Scientist: The target is a YCII-related domain-containing protein, or possibly one domain of it: MTKFIVIYYMPAAVVAQMQSMTPEQMQAGMEPWMKWAEECGDGLVDMGTPLSNGQNVSASGSTPSKREVTGFSILQAEDMAAAQAMLTGHPHFGYGEGCEIEVHESMPMSM

The starting binder is a nanobody: QVQLQESGGGLVQPGGSLRLSCAASGTTISTYGLGWYRQAPGKERELVASITIVDFTKYAESVEGRFTISRDNVKNTLYLQMNSLKPEDTAMYYCRDYTGNSWGQGTQVTVSS

Co-folded model of the target and the binder:
């Protein structure tokens, strides 16, 4: 089993729309994520959290990130193809046009 | 595979109303964003209305104020209420899973003048 870092992207226009969610809409949006987590089972290492206030940090200082990163999760699976299959039909795609997922394989360090 | 089945189309006079339904099997509609599209003869398929998994809606300019998209998670069904129908609304209407590549077979709406 290999770990995979899942990064969620959401266009600024979609993020702005989400600012007007009612508590009822926020609760309704959690249900598809809980269903996804159940389907992943032990393959879901960390469901993650929403992310905000991204910063680009360099040797010369920090600026607000222009990357549209809005969340993360951590999966474990046999290989990349299996990890991608776990992301098919993911609830993140349902928030609006341009919502995307990027997944990276974690490289083993001890051996 | 996700299966989508549209119904509720028919022949109606201008100014009339219809309610379209899209039943889903193999998934639940609460998990995904959904939309209604239409295609008139000789034209490209166009978005009519969409609803996100958190119930934000979007409408084509030509139907705004006349059409209403909704879903019933208990019945696992997407709806399109169409009021004040015009001859320009004549088309084959399709539902689509916004997050996937699934389309229904379509239901014909004909507004006779």
């Amino acid at each position: 089993m290999t770990k995979f870092i899942v990064i969620y992207y959401m266009p600024a226009a979609v993020v702005a729309q989400m600012q007007s969610m009612t508590p009822e809409q926020m609760q309704a949006g959690m249900e598809p994520w809980m269903k996804w987590a159940e389907e992943c089972g032990d393959g879901l290492v960390d469901m993650g959290t929403p992310l905000s206030n991204g910063q680009n940090v360099s040797a010369s200082g920090s600026t607000p990130s222009k990357r549209e990163v809005t969340g993360f999760s951590i999966l474990q699976a046999e290989d990349m193809a299996a990890a991608q299959a776990m992301l098919t039909g993911h609830p993140h795609f349902g928030y609006g046009e341009g919502c995307e997922i990027e997944v990276h394989e974690s490289m083993p360090m001890s051996m | 595979q996700v299966q989508l089945q549209e119904s509720g189309g028919g022949l109606v006079q201008p100014g009339g109303s219809l309610r379209l339904s899209c039943a889903a099997s193999g998934t639940t509609i609460s998990t995904y964003g959904l939309g209604w599209y239409r295609q008139a003869p000789g034209k490209e398929r166009e978005l009519v209305a969409s609803i996100t998994i958190v119930d934000f809606t979007k409408y084509a300019e030509s139907v705004e104020g006349r059409f209403t998209i909704s879903r019933d998670n208990v019945k696992n069904t997407l709806y399109l209420q169409m009021n004040s129908l015009k001859p320009e609304d004549t088309a084959m209407y399709y539902c689509r899973d916004y997050t996937g590549n699934s389309w229904g077979q379509g239901t014909q709406v004909t507004v006779s003048s």

Numbering runs sequentially along each chain, not by an antibody scheme. Where does the nanobody sit?

Colleague: On a largely helical surface. Its CDR2 lies against the target's Gln17, Met21, Gln25, Pro91, Gly94 and Tyr95. CDR1 reaches target Pro32 and Gly89, and CDR3 meets target Phe93 and Gly96. The structures are models, so every effect on binding is computed rather than measured.

Scientist: The first design changes the binder's Ser30 to Gly in CDR1 and Gly100 to Tyr in CDR3. Ser30 grazes target Pro32, and Gly100 has no stable contact.

Colleague: It is predicted to bind more tightly than the start and becomes the best design so far. Gly30 has no steady partner, but Tyr100 rests on target Thr88 and Gly89, and binder Arg96 gains a salt bridge to target Glu97. The ring probably helps by covering more surface.

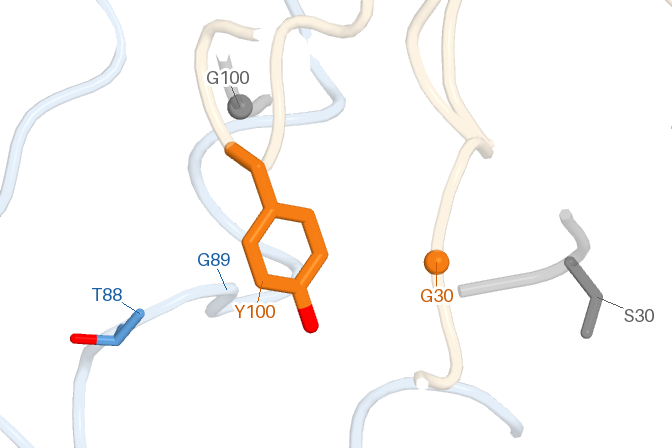
Gly100 to Tyr and Ser30 to Gly near target Thr88 and Gly89, with old side chains gray, new ones orange and target residues blue. In every panel, a dashed line is a polar contact in that particular model; some don't hold up in repeat predictions, and the text doesn't count them.

Scientist: What about Phe56 to Asp, Arg96 to His, Tyr98 to Ile and Thr99 to Gln? Phe56 touches target Gln17 and Met21, Arg96 and Tyr98 meet target Glu97, and Thr99 touches target Gly89.

Colleague: That design is far inferior by the score, with no reliable pose. Giving up two aromatic rings and a charge pair at once may be too much.

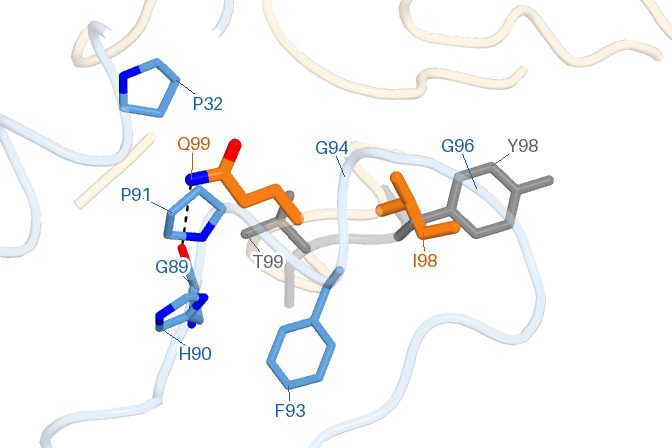
Thr99 to Gln and Tyr98 to Ile beside target Gly89, Phe93, Gly94 and Gly96.

Scientist: Take Val54 to Arg with Arg96 to Lys. Val54, in CDR2, touches target Met21 and Tyr95, and its backbone hydrogen-bonds to target Gln25. Arg96 pairs with target Glu97.

Colleague: Predicted binding is much weaker, and the placement is uncertain. Lysine keeps the charge at 96, so I suspect the long, charged arginine in a greasy spot at 54.

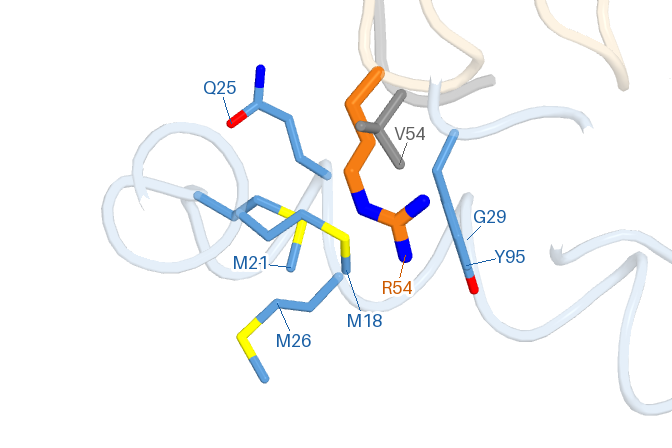
Val54 to Arg among target Met18, Met21, Gln25 and Tyr95.

Scientist: And Gly33 to Ser with Tyr100 to Ser? Gly33, in CDR1, brushes target Gly94, while Tyr100 covers target Thr88 and Gly89.

Colleague: It is about level by the score and is not kept. Ser100 loses the ring's contacts, but Ser33 hydrogen-bonds to the backbone of target Gly94, and binder Thr28 and Ile29 find new partners. Gains and losses may cancel.

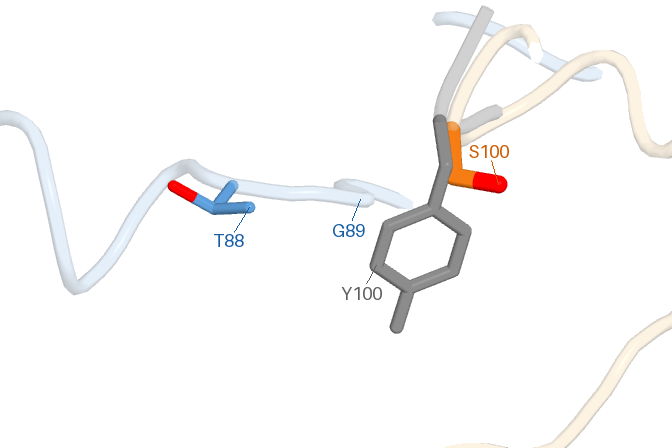
Tyr100 to Ser beside target Thr88 and Gly89.

Scientist: Next come Lys58 to Arg in CDR2 and Thr99 to Asn. Lys58 has no lasting contact, and Thr99 leans on target Gly89.

Colleague: This one is superior by the score, and both changes carry forward. Arg58 only skims target Ala13. Asn99 keeps the Gly89 contact and hydrogen-bonds to the backbone of target Gly94. An amide suits exposed backbone, so that is the likelier contributor.

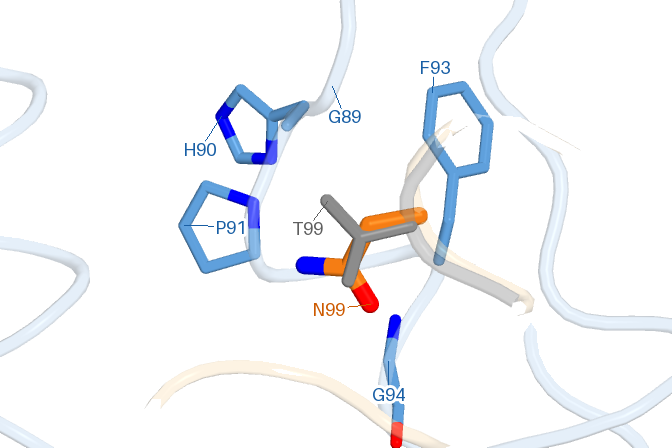
Thr99 to Asn near target Gly89, His90, Phe93 and Gly94.

Scientist: How about Phe56 to Tyr with Tyr100 to Ser? Phe56 lies against target Gln17, Met21 and Gln25, and Tyr100 against target Thr88 and Gly89.

Colleague: The design is predicted to bind far more weakly, with no dependable pose. Ser100 was tolerated earlier, albeit alongside Ser33, so the added hydroxyl at 56 may fit poorly.

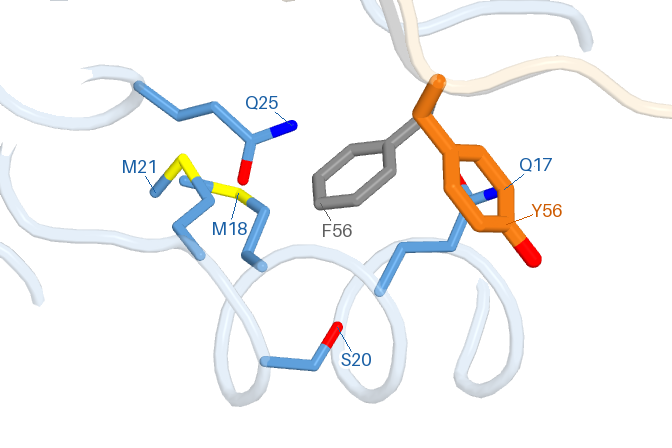
Phe56 to Tyr, laid onto the earlier design's pose, by target Gln17, Met21 and Gln25.

Scientist: Consider Ile53 to Phe and Arg58 to Trp. Ile53, in CDR2, touches target Pro91, Gly94 and Tyr95, with a backbone hydrogen bond to Gly94. Arg58 grazes target Ala13.

Colleague: By the score it is inferior. Phe53 reaches target Gly29 and Pro32 but gives up Pro91 and the hydrogen bond. Trp58 finds no steady partner, and Arg96's salt bridge disappears. Either change could be responsible.

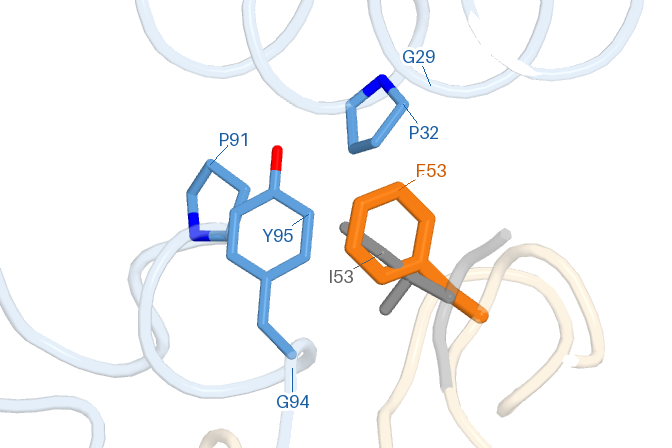
Ile53 to Phe among target Gly29, Pro32, Pro91, Gly94 and Tyr95.

Scientist: What of Thr52 to Tyr with Arg58 to Val? Thr52, in CDR2, sits against target Tyr95, and Arg58 just reaches target Ala13.

Colleague: It is predicted to bind much more weakly, and no convincing pose emerges. A large ring may not fit where threonine already meets Tyr95, though losing the arginine could also matter.

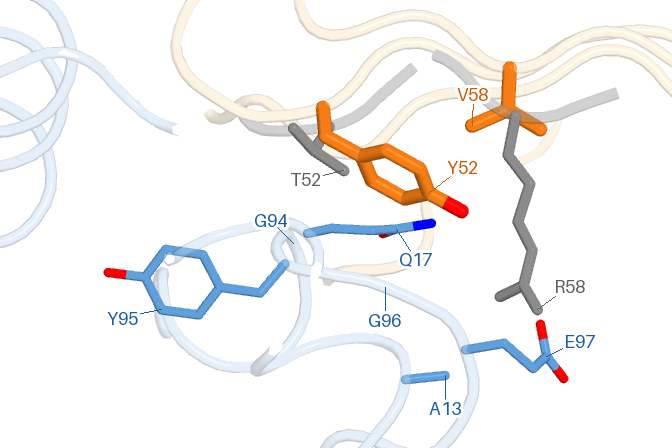
Thr52 to Tyr and Arg58 to Val near target Ala13, Gln17 and Tyr95.

Scientist: Now Thr52 to Asp, Ile53 to Met, Tyr98 to Phe and Tyr100 to Asn. On the target, Thr52 touches Tyr95, Ile53 spans Pro91, Gly94 and Tyr95, Tyr98 meets Glu97, and Tyr100 covers Thr88 and Gly89.

Colleague: Predicted binding is about unchanged, so the best design so far stands. Asp52 hydrogen-bonds to target Gln17, Met53 touches target Pro32 and Tyr95, and Phe98 meets target Gly96 and Glu97. These may offset Asn100's fainter contact and the loss of Arg96's salt bridge and the hydrogen bonds from 53 and 54.

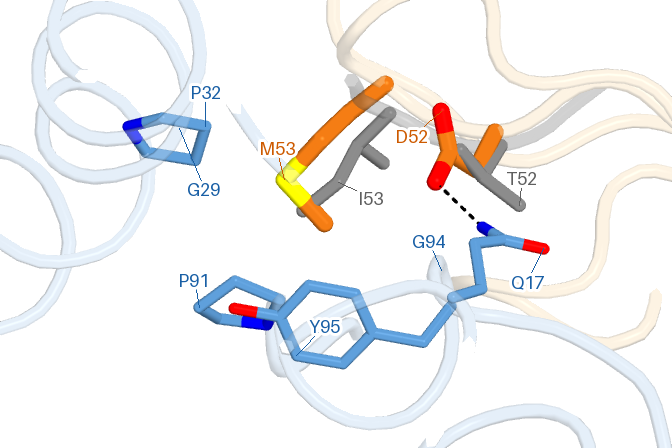
Ile53 to Met and Thr52 to Asp near target Gln17, Pro32 and Tyr95.

Scientist: Suppose the binder's Tyr32 goes to Asn and Ile53 to Phe. Tyr32 has no stable contact by now, and Ile53 still lies on target Pro91, Gly94 and Tyr95.

Colleague: That is predicted to bind more tightly, and it becomes the best design so far. Phe53 spreads over target Gly29, Pro32, Gly94 and Tyr95, while Asn32 brushes Gly94. Asn99 adds a hydrogen bond to the backbone of target His90, though Arg96's salt bridge goes. Phe53 made the same contacts beside Trp58, so the accompanying change seems to matter.

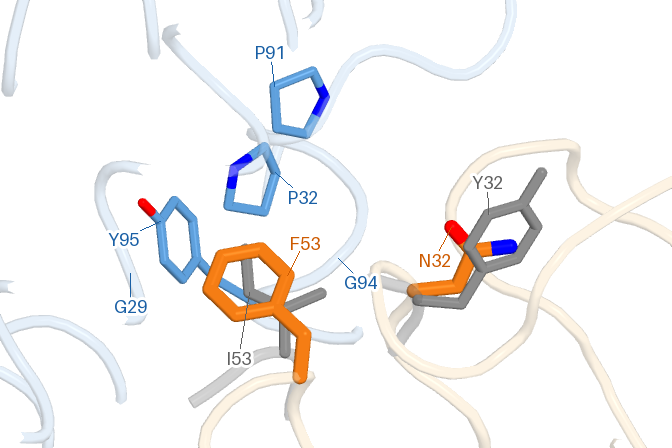
Ile53 to Phe and Tyr32 to Asn near target Gly29, Pro32, Gly94 and Tyr95.

Scientist: Then Gly33 to Pro, Phe53 to Arg, Val54 to Pro and Tyr100 to Pro? Gly33 skims target Gly94, Phe53 covers that patch, Val54 meets target Met21 and Gln25, and Tyr100 meets target Thr88 and Gly89.

Colleague: It is far inferior by the score and has no trustworthy pose. Three prolines could distort the loops, and arginine puts a charge on a largely nonpolar patch.

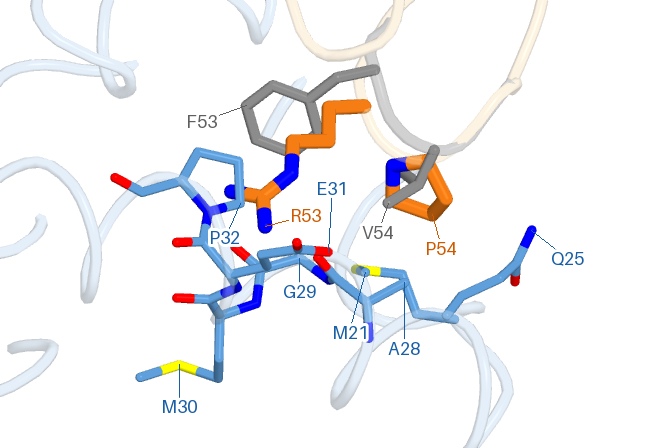
Phe53 to Arg and Val54 to Pro, laid onto the earlier design's pose, near target Met21, Gln25, Gly29 and Pro32.

Scientist: And Gly33 to Pro with Val54 to Ala? Again, Gly33 is by target Gly94, and Val54 is on target Met21 and Gln25.

Colleague: Much weaker binding is predicted, with the pose unresolved. Proline may strain CDR1, and alanine offers less surface to the methionine.

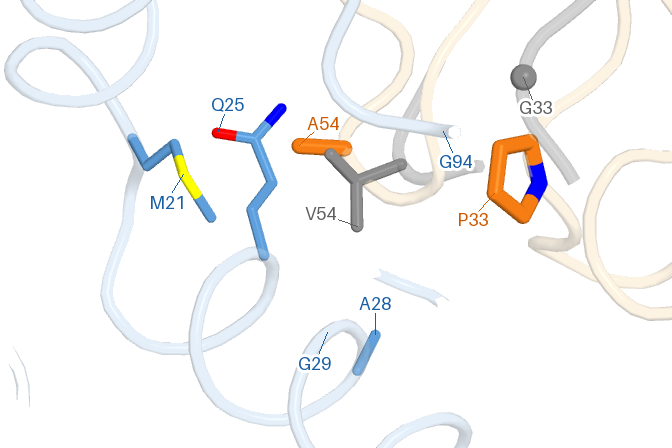
Val54 to Ala and Gly33 to Pro near target Met21, Gln25 and Gly94.

Scientist: What happens with Phe56 to Leu and Tyr100 to Asn? Phe56 spans target Gln17, Met21 and Gln25, and Tyr100 spans target Thr88 and Gly89.

Colleague: The design is inferior by the score. Leu56 misses Gln25, Asn100 hardly reaches Gly89, and binder Val54 loses Met21. The smaller side chains probably leave too much surface uncovered.

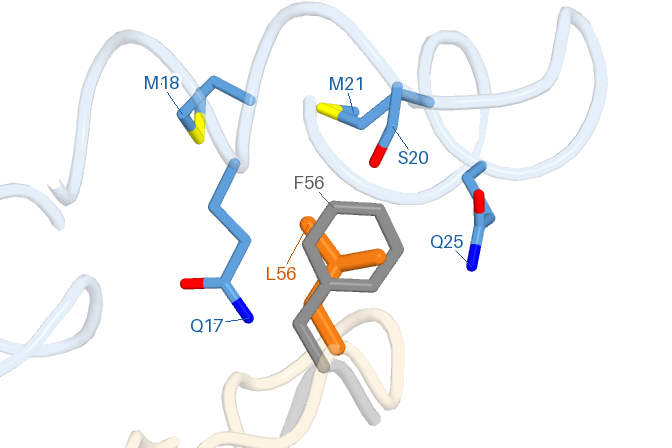
Phe56 to Leu beside target Gln17, Met21 and Gln25.

Scientist: Take Gly33 to Arg and Phe53 to Leu. Gly33 grazes target Gly94, and Phe53 touches target Gly29, Pro32, Gly94 and Tyr95.

Colleague: It is predicted to bind more weakly. Arg33 forms a salt bridge with target Glu97, but the binder's framework Tyr37 loses its hydrogen bond there. Leu53 gains a backbone bond to Gly94 yet misses Gly29 and Pro32. The new charge pair may merely displace an existing partner.

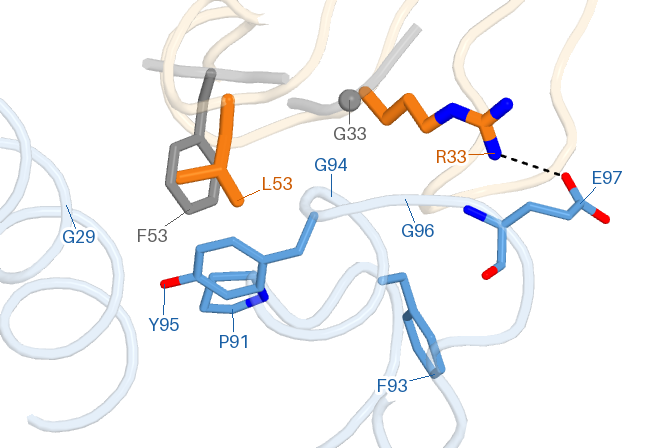
Phe53 to Leu and Gly33 to Arg near target Gly29, Gly94, Tyr95 and Glu97.

Scientist: How about Gly33 to Tyr with Phe56 to Ser? Gly33 is next to target Gly94, and Phe56 is on target Gln17, Met21 and Gln25.

Colleague: That is inferior by the score, and the nanobody shifts. Tyr33 lies on target Gly94, Gly96 and Glu97, and binder Tyr37 again loses its hydrogen bond. Ser56 makes only a hydrogen bond to Gln17. Bulk at 33 may crowd the interface, while serine cannot match a ring's packing.

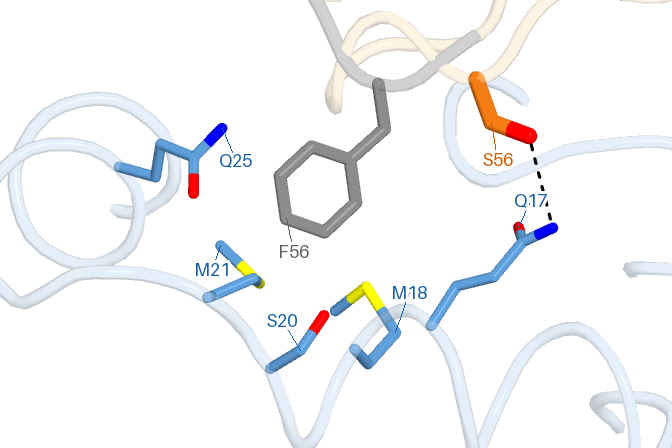
Phe56 to Ser by target Gln17, Met21 and Gln25.

Scientist: Consider Thr31 to Asp, Thr52 to Ser, Val54 to Ile and Tyr98 to Phe. On the target, Thr31 touches Pro32, Thr52 touches Tyr95, Val54 meets Met21 and Gln25, and Tyr98 meets Gly96 and Glu97.

Colleague: Tighter binding is predicted, and all four carry forward. Asp31, in CDR1, forms a salt bridge with target Lys35. Ile54 reaches target Met18, Met21 and Tyr95, keeping the backbone bond to Gln25. Ser52 and Phe98 retain the old contacts, and Phe53 gains a backbone bond to target Gly94. The charge pair and fuller packing are plausible reasons, though neither is isolated.

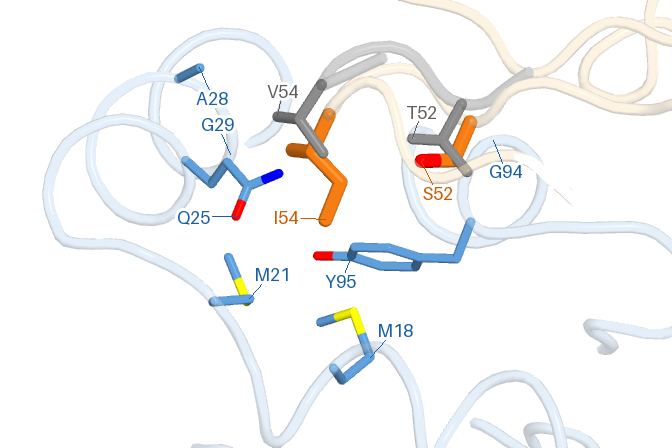
Val54 to Ile and Thr52 to Ser near target Met18, Met21, Gln25 and Tyr95.

Scientist: And Ile54 to Glu with Tyr100 to Ser? Ile54 nestles among target Met18, Met21 and Tyr95, and Tyr100 rests on target Thr88 and Gly89.

Colleague: It is far inferior by the score. Glu54 touches target Met21, Gly29 and Tyr95 but loses Met18 and the bond to Gln25. Ser100 has no steady contact, and binder Thr57 and Arg58 let go of target Gln17. Placing a charge among methionines is probably costly.

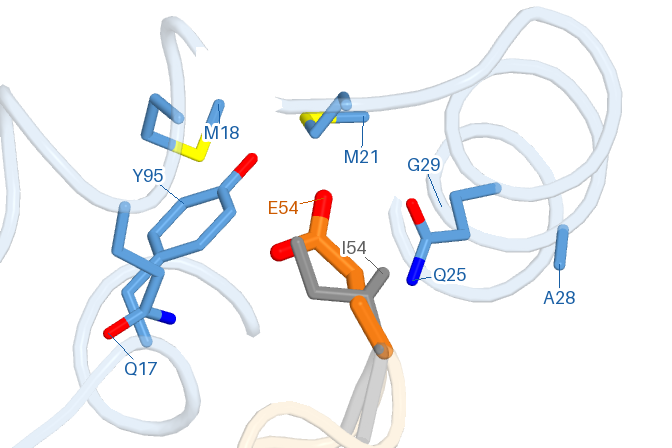
Ile54 to Glu among target Met18, Met21, Gln25 and Tyr95.

Scientist: Which design is best overall?

Colleague: The one that introduces Asp31, Ser52, Ile54 and Phe98. It is predicted to bind far more tightly than the start, with a confidently modelled interface: QVQLQESGGGLVQPGGSLRLSCAASGTTIGDNGLGWYRQAPGKERELVASISFIDFTRYAESVEGRFTISRDNVKNTLYLQMNSLKPEDTAMYYCRDFNYNSWGQGTQVTVSS

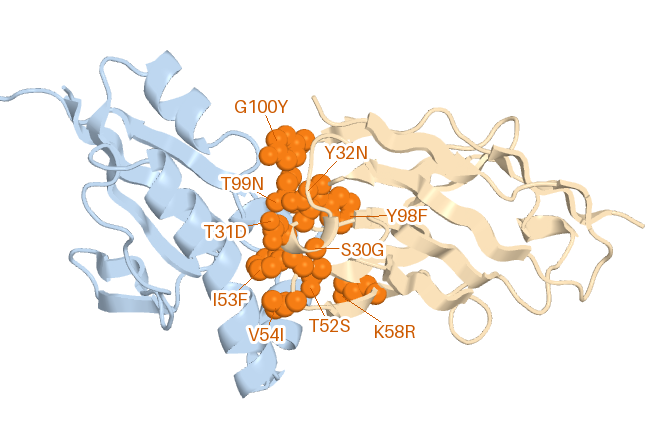
The whole final complex, with the target pale blue, the binder pale orange and side chains that differ from the start as orange spheres.

Scientist: So what does this target want from a binder?

Colleague: The predictions favor a hydrophobic CDR2: Phe53 over target Gly29, Pro32, Gly94 and Tyr95, Ile54 against target Met18 and Met21, and Phe56 along target Gln17 to Gln25, with a small residue at 52. Around that core, they favor Asp31 opposite target Lys35, Asn99 bonding to target backbone, and Tyr37, Arg96 and Phe98 around target Glu97. Arg58 meets target Gln17, and Tyr100 covers target Thr88 and Gly89, although designs can hold level without that ring.

Changes always come in groups, so individual credit is uncertain. Still, the predictions argue against charge, proline or alanine at 54, replacing Phe56, a large ring at 52, and proline or bulky side chains at 33.